The target is a DinB-like domain-containing protein from a Terriglobia bacterium.

Target sequence: MVYKRMMRTLCHSLGIMLLCTATFAADSPSLGQVLDAQFRNTDRDIVPLAEAMPAEKYNFAPTNGEFKGVRTFAQEVKHLATYIYLQSCAILEQQPPVDIGPPTNDFNGPDAARTKEQVLDYLKGAVAFGHKALLSITEKNYMDQVGRPTGGPKMARIAAATFMMYHDMDHYGQMVEYVRMNGIIPPASQPRR

Starting minibinder: SEVEKQFEKLKKLLAKAPDDKRFKDAEQLVEKIEKNGPSPDQLEQLYAAIKYVKQLMKKIKKS

Co-folded model of the target and the binder:
């Protein structure tokens, strides 16, 4: 009885000490963890923004000015998600795990993702895949030359990661304007209570 | 810029291409960029179009 209770107490204390040690040792995060943390900041704002647009507005595109042929909101979300898949595939050196649609539609994603729910599922799948890809980057592999799914020139693995992030914010900025044109304050800009 | 270089490359390839319906999508991409100007966002699409056009030209030459 006492030996078994001591062993459980020792395992819990060892687990706490390991957590404290791991926390202290992780004061210097890995390269993949740094990249993933930056990506997490962006997906924290992007997914709620896509959710905030009402389903009946998902095919909205601006018309006031030189906007003929620009993306609808649905196409903006799918295009953002498609590029997460493209860059993550380059990082992981693999083919897309899902249908990402053809290049001939401006990489606006699969036609099968039509409804708000389907477009959001596509975006969330891309974000999950992006996290996996970014976490695979290490101090040993970050400068390796990797292939593109499109057959373009090879690039450094970390270049695919940084492109993913600034491309996300480019289209996030466009999505912000789309929701504001429809009278919606982006969730990231809403007052806290 | 790199997107402008790839756009000019695609135009040069299509100028040499035989008259074939299968070049239509690449020709439409060229027309869109000529009308609207290139976007850095189109770089991956341009890579894919160039790859396709080269492969199709090679296939037609063999037949």

All structures and outcomes here are computed predictions, not laboratory measurements.

The first mutant carries E44K in the binder's third helix, where the glutamate lies against target Y83, forms a salt bridge with R148 and hydrogen-bonds to T150. Predicted affinity is lower, and the starting design remains the baseline. The mutant cannot be placed reliably on the target, plausibly because attraction to R148 turns into repulsion.

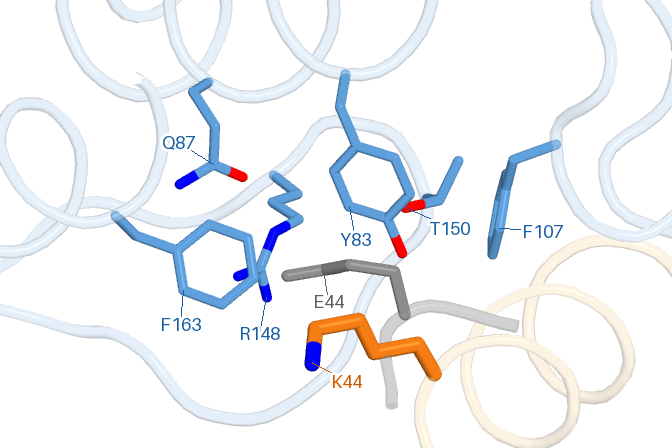
E44K, with the old side chain in gray, the new one in orange, and target residues including Y83, R148 and T150 in blue. Here and below, any dashes link polar atoms that lie close in one sampled model; the description keeps to bonds found in a majority of the models.

L29Y changes a leucine in helix 2 that has no lasting contact with the target. This mutant is predicted to bind more tightly and becomes the baseline. The tyrosine rests on target T104, binder D25 gains a hydrogen bond to the same threonine, and binder A48 gains a backbone hydrogen bond with target T150. A better hold on these loops may outweigh the contacts that binder D41 and E44 give up.

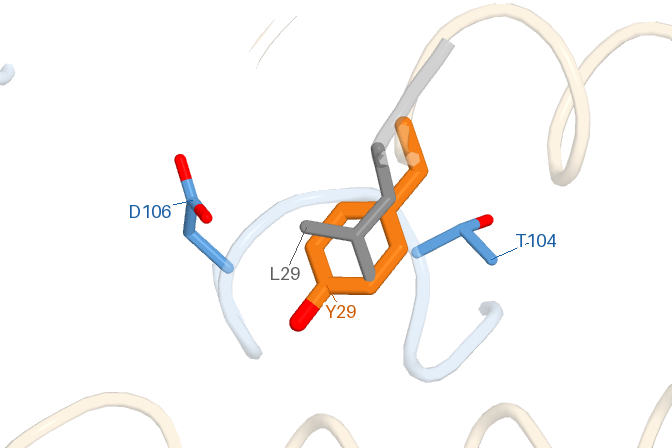
L29Y beside target T104 and D106, with the old binder laid onto the new pose.

D41S and A49V come together in helix 3. D41, which initially paired with target R71, has no stable partner in the current baseline, and A49 only grazes target P103. Predicted affinity is higher, and both mutations are kept. S41 also lacks a partner, while V49 brushes target P103 and T104. Target D106 trades its salt bridge with binder K32 for a hydrogen bond with binder Y29. Valine may fill the space beside the loop better, but neither mutation can be credited alone.

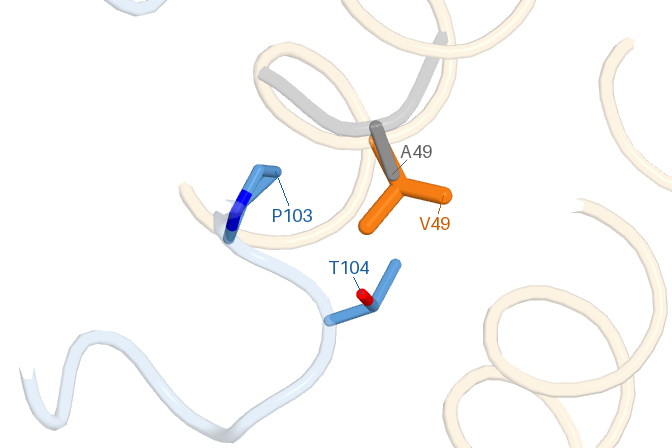
A49V next to target P103 and T104.

The next mutant combines E27R and K51V. E27 makes no persistent target contact, whereas K51 lies against target P149 and hydrogen-bonds to its backbone. The pair is expected to help and joins the baseline. R27 stays unengaged, and V51 skims target P149, T150 and G151. Hydrogen bonds form from binder D25 to target T104 and from binder E44 to target Y83, while binder Y29 lets go of target D106. The benefit may come from this resettling, since the new side chains' own contacts do not explain it.

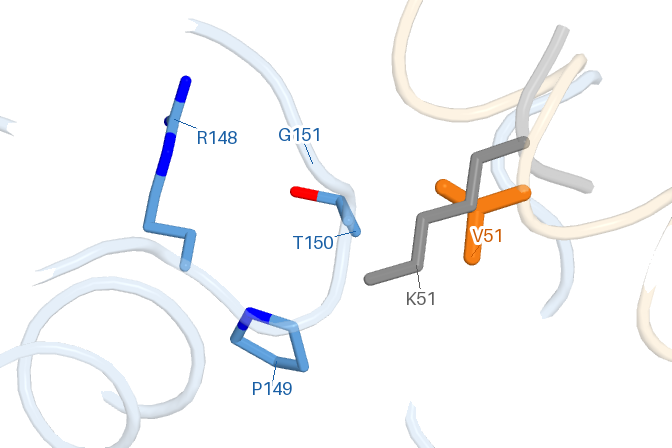
K51V beside target R148, P149, T150 and G151.

Q45R and Y52L alter two residues facing one target loop. Q45 hydrogen-bonds to target D106 and the P103 backbone and leans on F107, while Y52 covers target P102, P103 and T104. The mutant is predicted to bind far more weakly. R45 makes a salt bridge with D106 but approaches the like charge of target R71, and L52 reaches only P103. Repulsion, lost hydrogen bonds and reduced coverage of the prolines could all contribute.

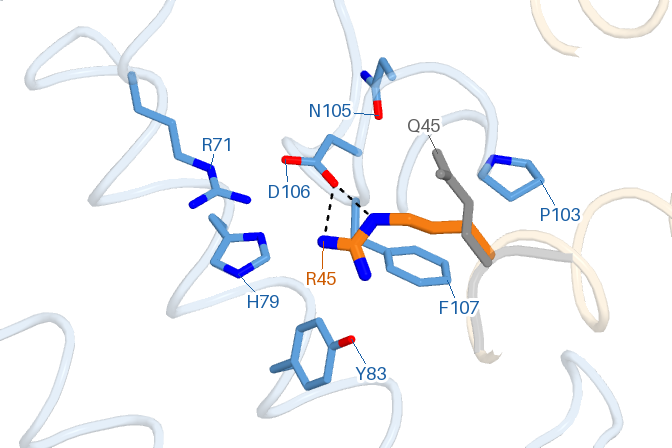
Q45R among target residues including R71, P103, D106 and F107.

E44D shortens the acid that engages target Y83 and R148, and V51S replaces the valine at the edge of target P149 to G151. The result is expected to be a weaker binder. D44 keeps the salt bridge but loses Y83, and S51 remains in marginal contact. Charge alone may be insufficient at position 44, although the serine could share the blame.

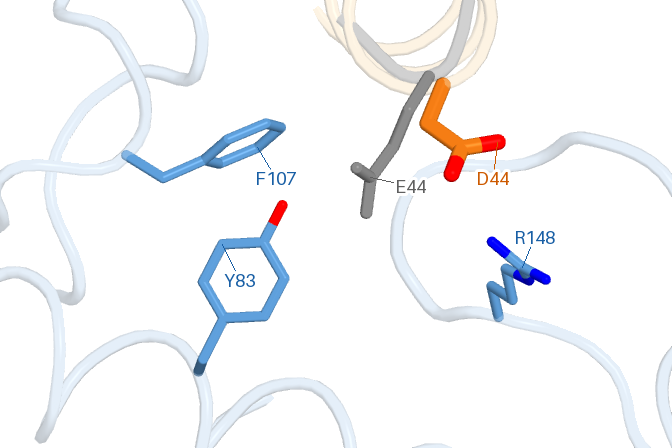
E44D with target Y83, F107 and R148.

Q28A trims a helix 2 glutamine that has no regular partner on the target. Predicted affinity is essentially unchanged, so the baseline keeps Q28. Alanine finds no partner either, suggesting that this side chain matters little to recognition.

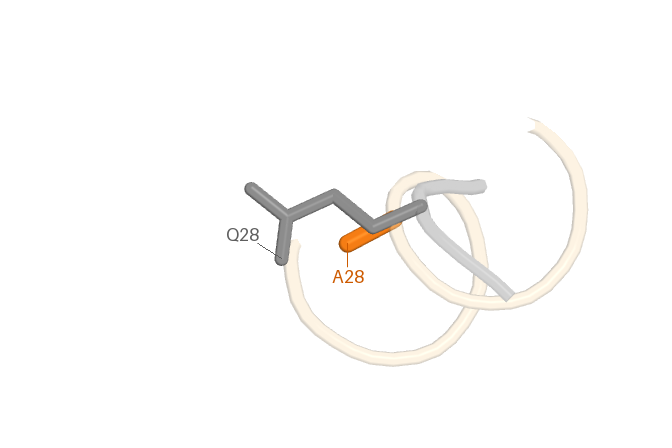
Q28A, with no target residue near enough to draw.

E44L puts a hydrocarbon in place of the glutamate bonded to target Y83 and R148. The mutation is expected to hurt. Leucine makes only glancing contact with target F107 and R148. As the sole change, it points to the value of the carboxylate's polar interactions, which nonpolar bulk cannot supply.

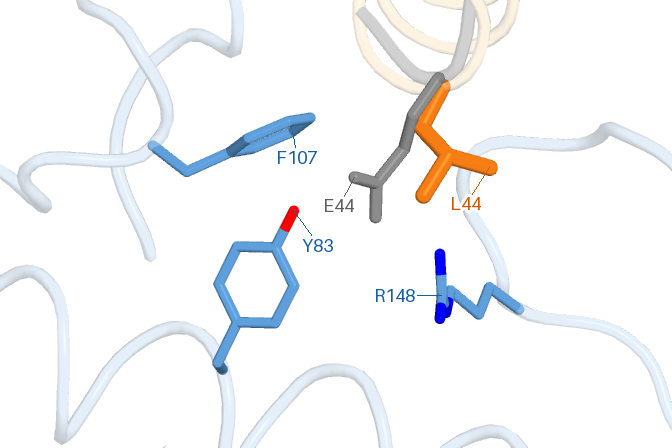
E44L near target Y83, F107 and R148.

I33V and I50V each remove a methyl group, in helices 2 and 3 respectively, from residues without sustained target contact. The mutant is predicted to bind about as well as the baseline, which stays as it is. Neither valine engages the target, and the helices apparently tolerate the small losses.

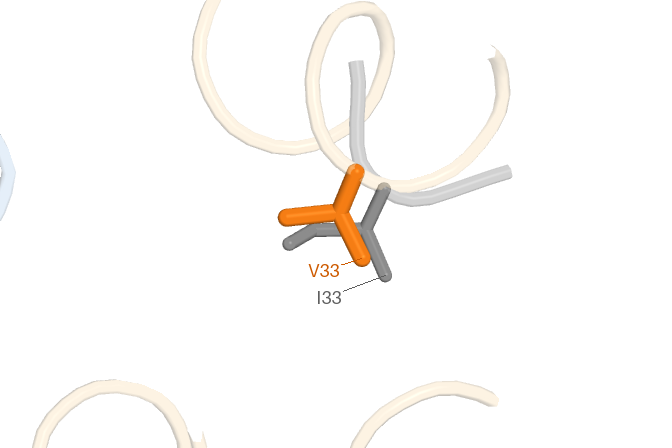
I33V, with no target residue within drawing range.

E44L is now paired with V49P. In the baseline, E44 holds target Y83 and R148, and V49 sits against target P103 and T104. Predicted affinity is much lower, and no dependable bound arrangement emerges. The drop exceeds that of E44L alone, probably because proline, lacking a backbone amide hydrogen, disturbs the helix that carries most of the interface.

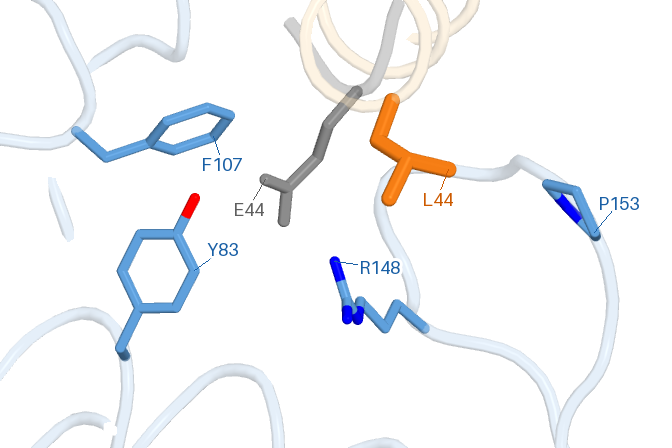
E44L with target Y83, F107, R148 and P153.

V49A and V51K restore two starting residues, replacing the valines that rest on target P103 and T104 and skim P149 to G151. This is expected to be a much weaker binder. A49 hardly reaches its loop, and K51 regains its bond to the P149 backbone. Binder K32 and E44 recover earlier contacts, but the hydrogen bonds from binder D25 to target T104 and from E44 to target Y83 disappear. Since S41 and R27 are still present, one or both valines probably contributed to the earlier gains.

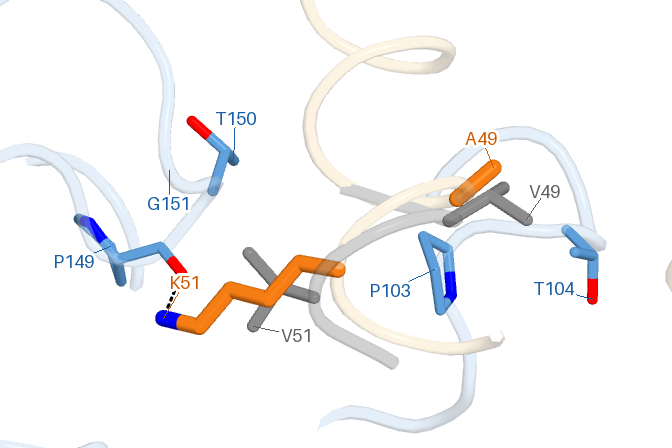
V51K and V49A with target P103, T104, P149, T150 and G151.

E44Q neutralizes the partner of target Y83 and R148, while Y52D removes the ring spanning target P102 to T104. Together they are expected to hurt badly. Q44 touches target F107 and offers R148 a hydrogen bond in place of a salt bridge, and D52 meets only P103. Binder D25 and Q45 also lose hydrogen bonds to that loop. Two anchors seem to loosen at once, and their shares cannot be separated.

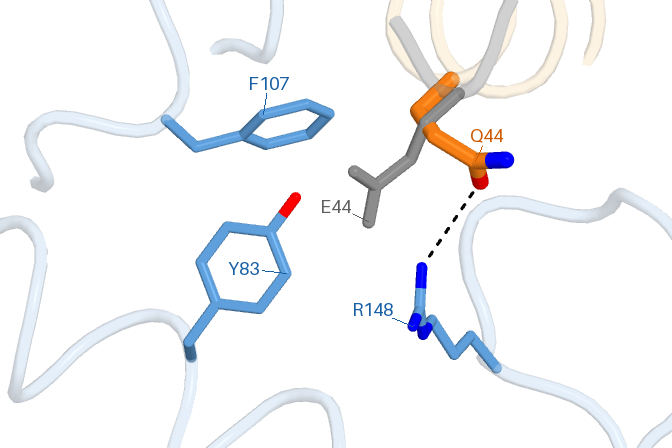
E44Q beside target Y83, F107 and R148.

Y47K and V51L face the other main loop, where Y47 lies across target G151, G152 and P153 and V51 lightly meets target P149 to G151. Predicted affinity is far lower. L51 settles on target T150, but K47 scarcely reaches the target, binder A48 loses its backbone hydrogen bond, and binder E44 leaves target Y83. Glycines and proline offer a surface suited to a flat ring, which a flexible, charged lysine probably cannot replace, though the leucine may also contribute.

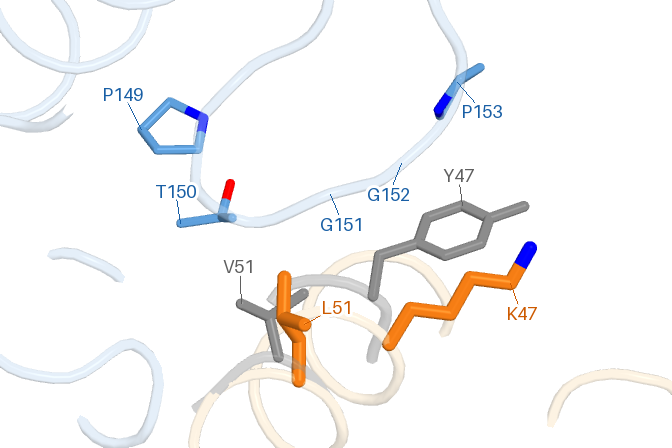
Y47K and V51L along target P149 to P153.

E44A and A48S change neighboring turns of helix 3. E44 engages target Y83 and R148, and A48 nestles among target P103, F107 and T150. The mutant is predicted to bind much more weakly. A44 touches only F107, while S48 keeps the backbone bond to T150 but loses P103. Removing the acid is a likely cost, and a hydroxyl may be unwelcome in the largely nonpolar niche around position 48.

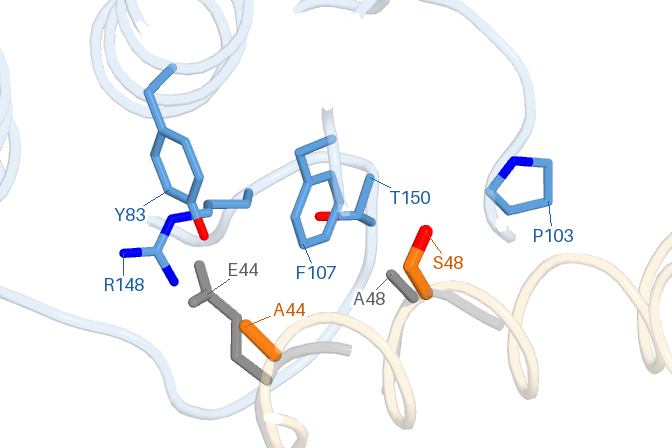
A48S and E44A among target Y83, P103, F107, R148 and T150.

D25F and V51F put phenylalanine in place of the aspartate hydrogen-bonded to target T104 and the valine bordering target P149 to G151. A far weaker binder is expected. F25 touches T104 but its ring cannot supply that bond, and F51 presses on T150 and G151. Binder A48 loses its backbone bond, and binder V49 and Y52 lose some packing, so the added bulk may shift helix 3 from its seat.

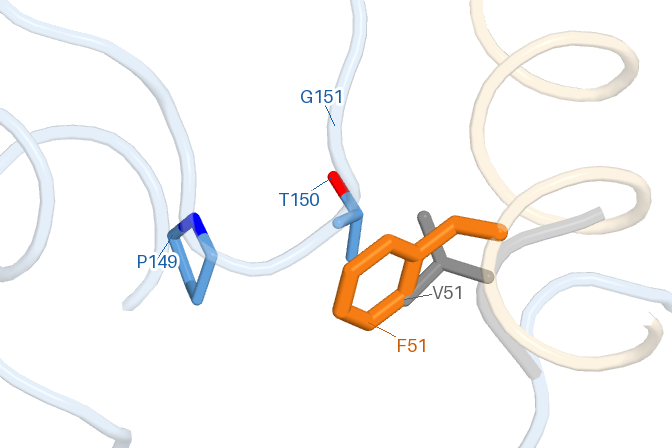
V51F against target P149, T150 and G151.

D25Q and V49R replace the aspartate bonded to target T104 and the valine lying on target P103 and T104. Predicted affinity is sharply lower. With no trustworthy model of the complex, contacts cannot explain the result. One possibility is that a long, charged arginine does not fit where valine meets the loop.

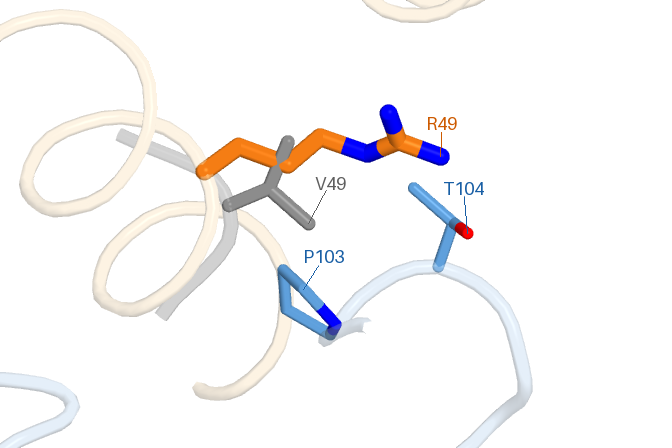
V49R by target P103 and T104.

The best design is the baseline carrying E27R, L29Y, D41S, A49V and K51V. It is predicted to bind far more tightly than the starting design, and its interface is modelled with confidence.

Final sequence: SEVEKQFEKLKKLLAKAPDDKRFKDARQYVEKIEKNGPSPSQLEQLYAVIVYVKQLMKKIKKS

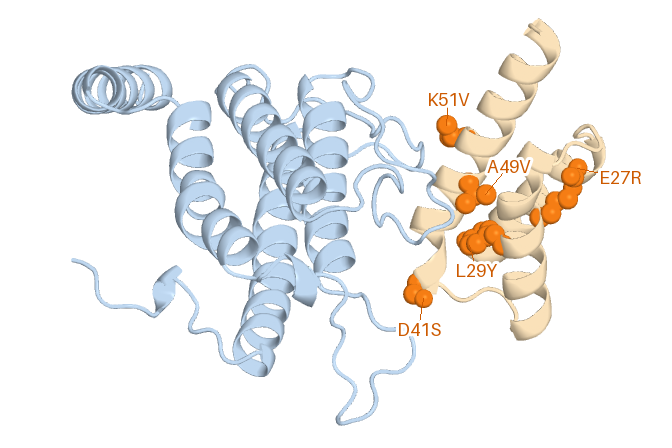
The final complex, with the target in pale blue, the binder in pale orange and the side chains that differ from the start as orange spheres.

The predictions favor a binder whose third helix engages two target loops, P102 to F107 and R148 to P153. Binder position 44 calls for glutamate, which has the charge for target R148 and the reach for Y83; every mutant that replaces it is predicted to bind more weakly. The other preferences rest mostly on paired mutations and are less certain. Binder Q45 and D25 supply hydrogen bonds to the first loop, and tyrosine at 29 improves on leucine in a single change. Tyrosines at 47 and 52 cover the target's prolines and glycines, while compact nonpolar residues, A48, V49 and V51, appear to let the helix sit close.

The predictions disfavor mutants that lose those rings or polar anchors, bring positive charge near target R148 or R71, put proline or arginine at binder position 49, or add bulk at 51. Modest trimming at binder positions 28, 33 and 50 makes little predicted difference.